# Substitutions in a minibinder against a Tat pathway signal sequence domain protein

One leucine on a strand of the target, a Tat pathway signal sequence domain protein from Alphaproteobacteria, lay against three side chains of the 64-residue starting minibinder. All structures and binding outcomes here were predicted by computation, and none came from an assay.

Target sequence: MLTRLSPYSPLSFALALFASATSSQAQDAAADVMLELNRVDQIDTACRLTFMARNGLAEDIGSFALETVLIDAEGRVAQLTVFDFGALPAGTPRVRQFDLAELRCDTLGRVLINGVAECAGPVDCAERLRFETRTELELIG

Starting binder: QRREEIFERLKKMFKAARGYNLDRGGDPKDDEFYSEKIEKLIYRILKRFPHEDLRDLLEPRDRQ

That leucine, target Leu80, met binder Leu10, Phe14 and Ile45. Nearby, binder Tyr20 paired through its backbone with target Gln97, and the binder's second helix formed salt bridges with target Glu67 and Glu118. Every substitution below was in the binder, and each mutant was built on, and compared with, the best design so far.

## Y34W, R44G and P60L

The mutant with Y34W, R44G and P60L was predicted to diminish binding greatly, and it could not be placed reliably on the target. Binder Tyr34 had rested on target Val82, while Pro60 had no consistent partner. Glycine cannot keep Arg44's salt bridge to target Glu67 and tends to destabilize helices, which may have contributed.

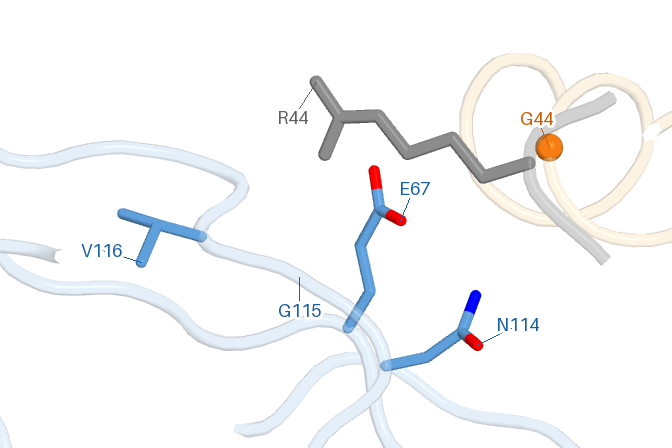
R44G is shown near target Glu67 and Asn114, with the old side chain gray, the new one orange and target residues blue. Only one of the repeated predictions is pictured each time, with dashes for its possible hydrogen bonds; the text goes by what most predictions agree on, which may be fewer bonds.

## F14H, K15I and R44I

Together, F14H, K15I and R44I were predicted to diminish binding sharply, leaving the binder's position uncertain. Binder Phe14 had covered target Leu80 and Thr81, a patch probably less suited to polar histidine, and Lys15 had made a backbone hydrogen bond with Thr81. Isoleucine at 44 again removed the charge facing target Glu67.

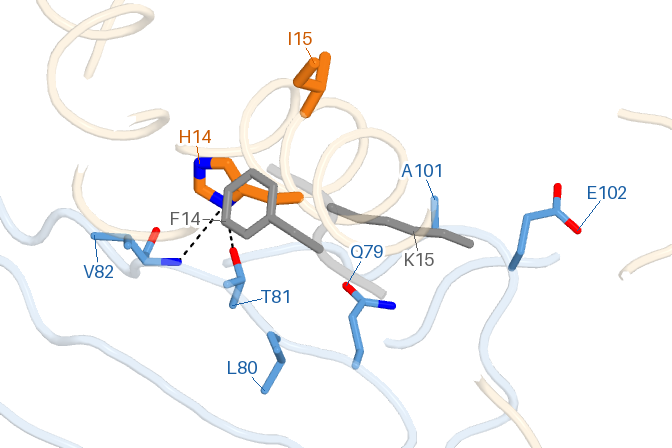
F14H and K15I are shown with target Gln79, Leu80, Thr81 and Val82.

## L10R, I45S and R48K

L10R, I45S and R48K were expected to diminish binding, and no dependable complex emerged. Binder Leu10 and Ile45 had both contacted target Leu80, so arginine and serine plausibly deprived it of nonpolar cover. Lysine kept the charge of Arg48, which had hydrogen-bonded to target Asn114, but offered less reach.

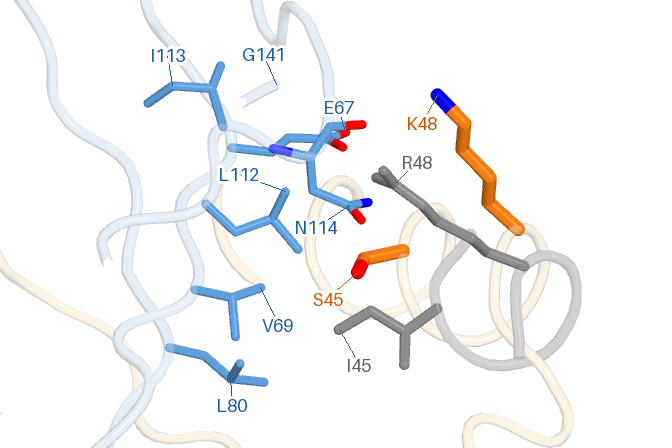
I45S and R48K are laid onto the earlier design's pose, near target Val69, Leu80, Leu112 and Asn114.

## F33N, K37Y and K40Y

With F33N, K37Y and K40Y, predicted binding diminished greatly and the binding mode was unresolved. Binder Phe33 and Lys40 had only grazed the target, whereas Lys37 had touched target Val82 and Ala117 and formed a salt bridge with Glu118. Removing two lysines beside this acidic surface may have been costly.

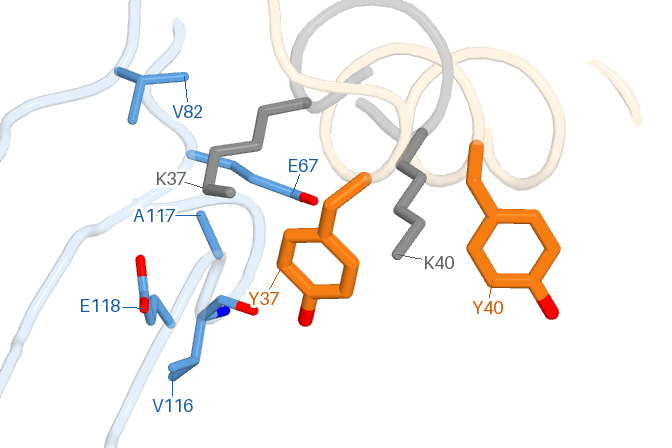
K37Y and K40Y are laid onto the earlier design's pose, near target Glu67, Val82 and Glu118.

## R18F and R44Q

The pair R18F and R44Q was predicted to diminish binding substantially, again without a trustworthy structure. Binder Arg18 had only brushed target Gln97 and Phe98. Glutamine at 44 can hydrogen-bond but cannot form a salt bridge with target Glu67. The repeated losses suggested a role for that charge, although Arg44 was never replaced alone.

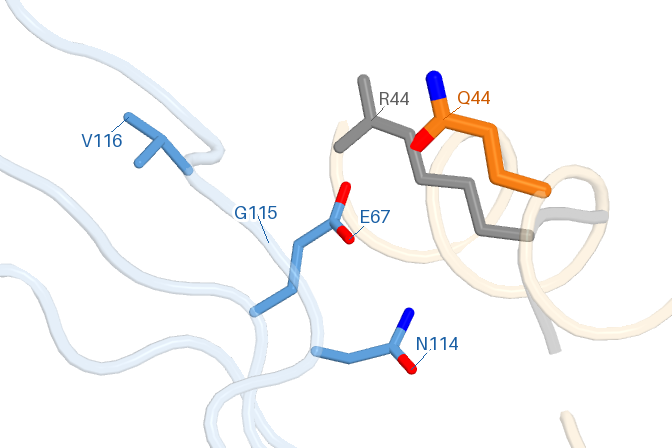
R44Q is laid onto the earlier design's pose, near target Glu67 and Asn114.

## M13K, A17P and L41F

M13K, A17P and L41F were predicted to boost binding greatly, and all three were carried forward. Binder Leu41 had touched target Glu67 and Asn114; the broader phenylalanine also reached Thr68, Val69 and Leu80, apparently filling the space between strands. Unlike the methionine it replaced, binder Lys13 engaged the target, hydrogen-bonding to the backbones of Val77 and Leu80. Pro17 gave up alanine's backbone bond to target Thr81 but stayed against Phe83 and Phe98. The gain could not be assigned to one substitution.

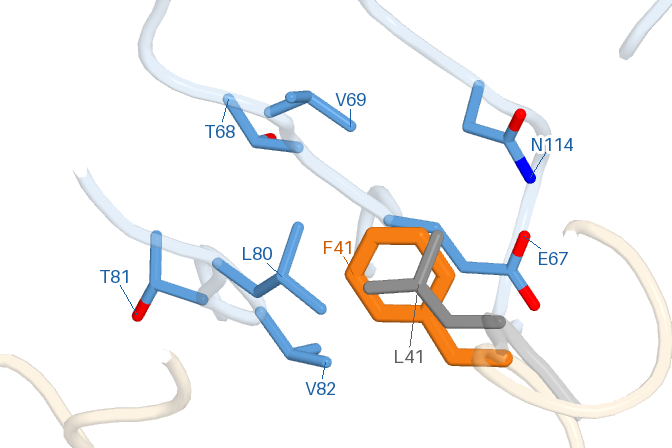
L41F is shown with target Glu67, Thr68, Val69, Leu80 and Asn114.

## I45L and L57M

Adding I45L and L57M boosted predicted binding, giving a new best design so far. Binder Ile45 had by now touched only target Leu80, whereas leucine also reached Val69 and Asn114. Met57 kept its backbone pairing with target Val77 and added contact with that residue and Ile71, although binder Leu58 lost contact with Val77. Both new side chains probably fitted these nonpolar surfaces more closely.

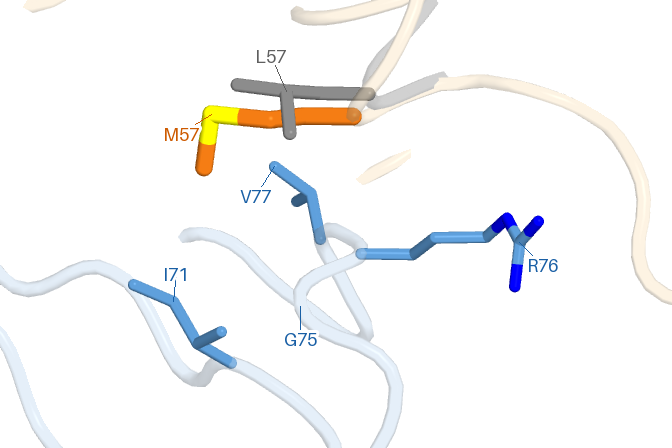
L57M is shown with target Ile71, Arg76 and Val77.

## K13A, L45K and E59G

K13A, L45K and E59G were computed to diminish binding greatly, and the binder had no reliable placement. Alanine removed the Lys13 side chain that had lain on target Val77, and lysine at 45 brought a charge to a position facing target Val69 and Leu80. Either could have hurt. Binder Glu59 had only skimmed target Arg76.

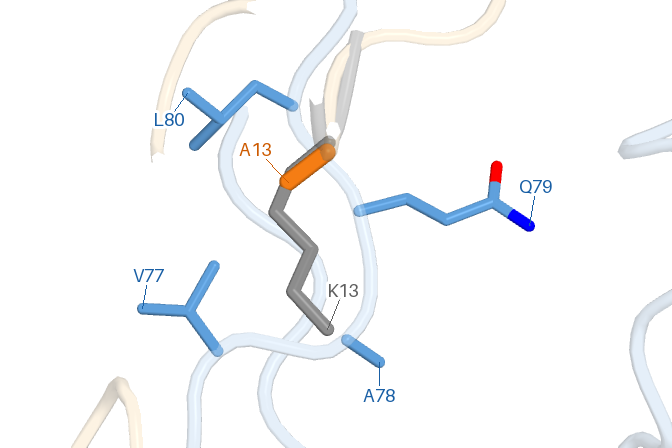
K13A is shown with target Val77, Ala78, Gln79 and Leu80.

## K15V, N21P and F33W

The mutant carrying K15V, N21P and F33W was predicted to boost binding and became the best design so far. Binder Phe33 had rested on target Asp84; tryptophan instead contacted Ala65 and Val82 and hydrogen-bonded to Glu118, consistent with its large ring and NH donor. Val15 preserved lysine's contact with target Gln79 and its backbone bonds to Leu80 and Thr81. The gain came despite Pro21 losing asparagine's hydrogen bond to target Arg96, and binder Lys37 losing its salt bridge.

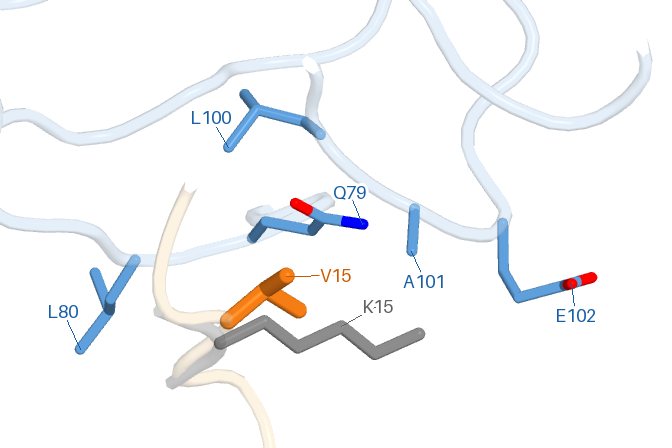
K15V is shown with target Gln79, Leu80 and Leu100.

## V15W, F49I and E59Y

Predicted binding was strongly diminished by V15W, F49I and E59Y. The binder moved, and Trp15 merely touched target Thr81, without valine's backbone bonds. Binder Leu10 and Lys13 lost their links to target Leu80, so the bulky ring may have disturbed the alignment along this strand. Ile49 and Tyr59 had no consistent partners, and position 59 lost its backbone bond to target Arg76.

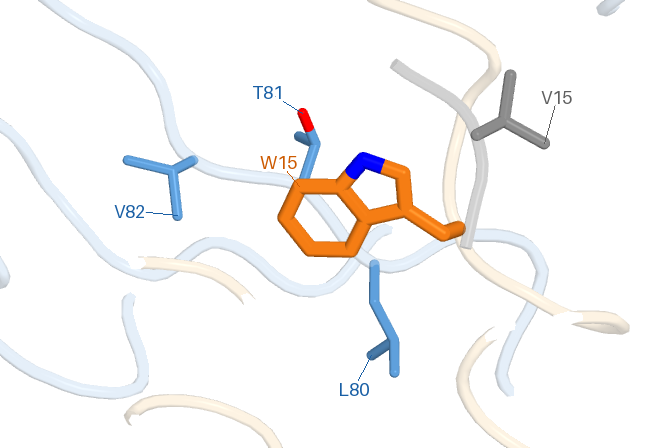
V15W is shown with target Leu80, Thr81 and Val82, with the old binder laid onto the new pose.

## Y20F, L22T and K40R

Y20F, L22T and K40R left predicted binding essentially unchanged and were not kept. Binder Tyr20 had paired with target Gln97 and hydrogen-bonded to Asp99. In the rearranged complex Phe20 did neither, but the previously unengaged position 22 paired with the Asp99 backbone, perhaps compensating. Arg40, like lysine, stayed marginal to target Glu67.

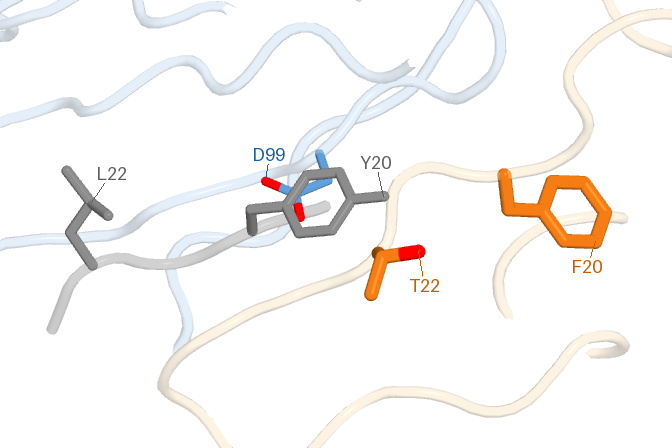
Y20F and L22T are shown with target Asp99, with the old binder laid onto the new pose.

## P21I, Y34L and E59N

The combination of P21I, Y34L and E59N was expected to diminish binding. Binder Ile21 made fuller contact with target Arg96 than proline had, but Leu34 hardly reached Val82, which tyrosine had covered. Backbone bonds from binder position 59 to target Arg76 and from binder Gly25 to target Ala87 also disappeared. These losses apparently outweighed the new contacts.

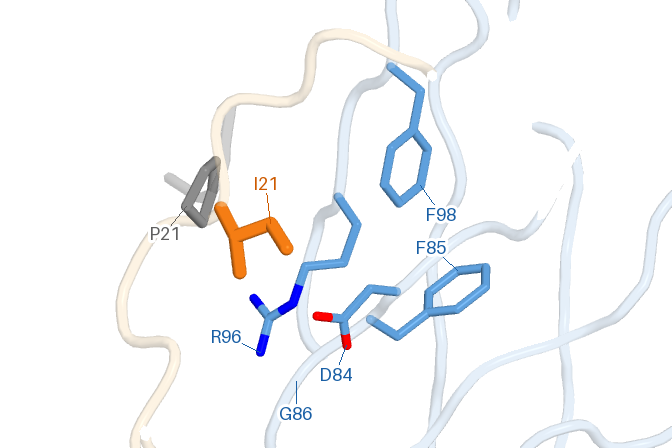
P21I is shown with target Phe85, Arg96 and Phe98.

## L10W, R18H and D23W

For L10W, R18H and D23W, the prediction was greatly diminished binding. The binder settled differently, with Trp10 away from target Leu80 and His18 bonding to Ala101 and Glu102 instead of pairing with Asp99. Trp23 exchanged aspartate's salt bridge with target Arg96 for contact with Gly86, Arg96 and Phe98. The added aromatic surface did not appear to repay the disrupted alignment.

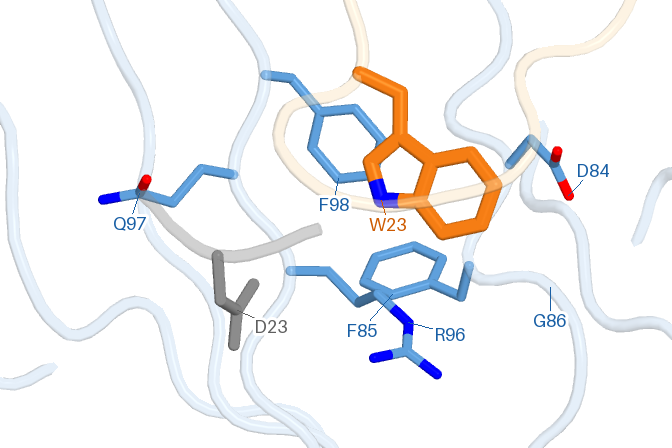
D23W is shown with target Gly86, Arg96 and Phe98, with the old binder laid onto the new pose.

## G19S, Y34W and D56R

G19S, Y34W and D56R were predicted to boost binding and were carried forward. Binder Ser19 lay against target Phe98, which glycine had only grazed, and may also have stiffened the strand. Trp34 kept tyrosine's contact with target Val82, so this substitution, present in the first mutant, was tolerable here. Position 56 remained peripheral to target Arg76, and the contacts did not explain any effect of its reversed charge. Binder Phe14 and Pro17 gained contacts with target Val82 and Leu100, respectively, while binder Asp23 lost its salt bridge.

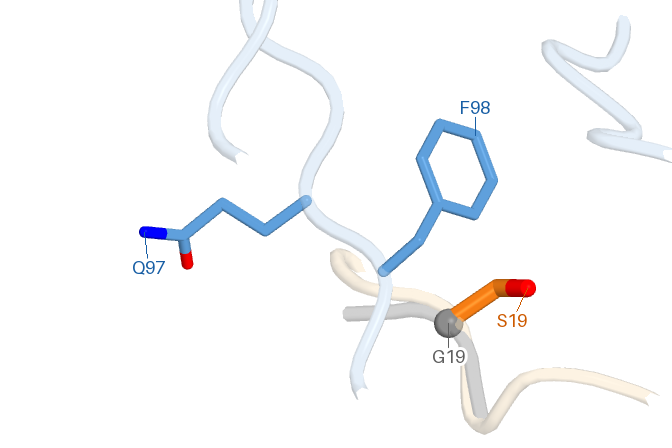
G19S is shown with target Gln97 and Phe98.

## L10M and R18K

L10M and R18K made no appreciable difference to predicted binding, and the best design so far stood. Binder Met10 still touched target Leu80, and Lys18 kept the backbone pairing with Asp99. Each resembled its predecessor in size and chemistry, which probably explained the tolerance.

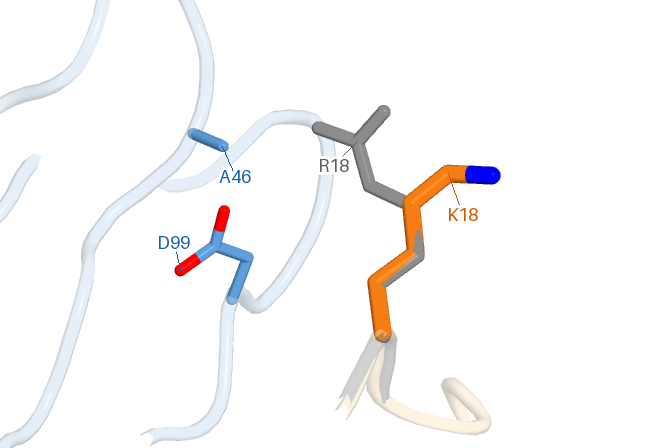
R18K is shown with target Ala46 and Asp99.

## L10A, F14Q and K37Y

L10A, F14Q and K37Y greatly diminished the computed binding. Binder Ala10 and Gln14 scarcely reached target Leu80, and the complex rearranged, with binder Pro17 leaving target Phe83 and Phe98. Tyr37 added contacts with target Glu67 and Val82 to lysine's contact with Ala117, but these probably could not offset the lost hydrophobic cover.

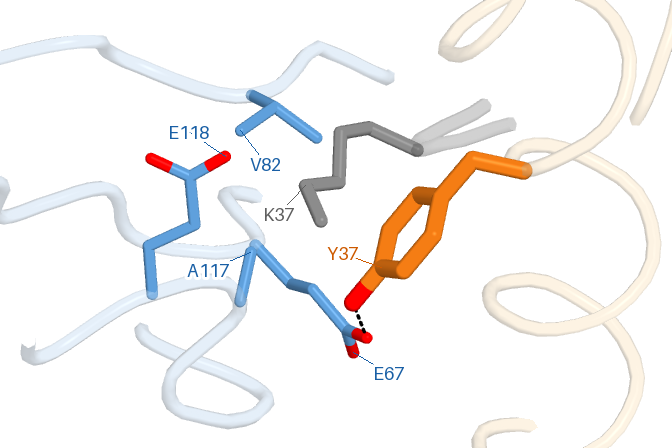
K37Y is shown with target Glu67, Val82, Ala117 and Glu118.

## P17Q, W33Y and F41W

The mutant with P17Q, W33Y and F41W was predicted to diminish binding severely. Binder Gln17 gained a hydrogen bond to target Gln79 but lost proline's contact with Phe98. Tyr33 kept the bond to target Glu118 while giving up Ala65, Val82 and Asp84. Trp41, although larger than phenylalanine, no longer touched target Val69 or Thr81, suggesting that shape mattered more than bulk.

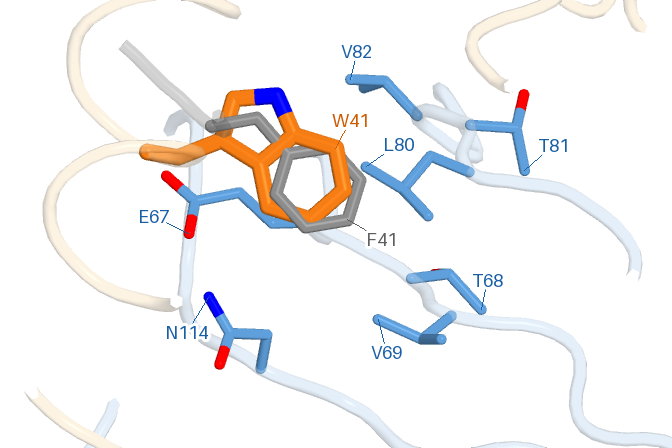
F41W is shown with target Glu67, Thr68, Val69, Leu80 and Thr81.

## The final design and the target's preferences

The best design overall combined M13K, K15V, A17P, G19S, N21P, F33W, Y34W, L41F, I45L, D56R and L57M. It was predicted to boost binding greatly over the start, and its interface was modelled with confidence.

Final binder: QRREEIFERLKKKFVAPRSYPLDRGGDPKDDEWWSEKIEKFIYRLLKRFPHEDLRRMLEPRDRQ

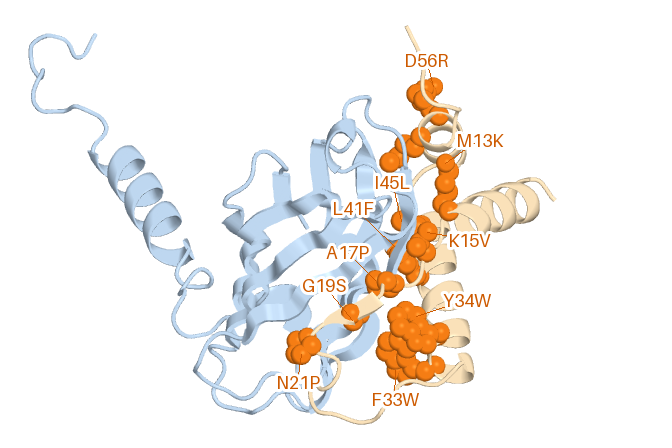
The whole final complex is shown with the target pale blue, the binder pale orange and side chains that differ from the start as orange spheres.

Because substitutions were made in groups, preferences at single positions remained inferences. The predictions favored a hydrophobic cluster around target Leu80, built from binder leucine or methionine at 10, phenylalanine at 14 and 41, and leucine at 45. They also favored proline at 17 against target Phe83, Phe98 and Leu100, aromatic residues at 33 and 34 over Val82, with tryptophan at 33 also bonding to Glu118, and methionine at 57 on Val77.

Around this core, the favored designs kept backbone bonds from binder Lys13 and Val15 to the target's Leu80 strand, from positions 18 and 20 to Asp99 and Gln97, and from Glu59 to Arg76. They retained binder Lys37 by target Ala117, Arg44 against Glu67 and Arg48 against Asn114. The predictions argued against small, polar or charged side chains in the Leu80 cluster, tryptophan at 10, 15 or 41, and loss of the positive charge at 44.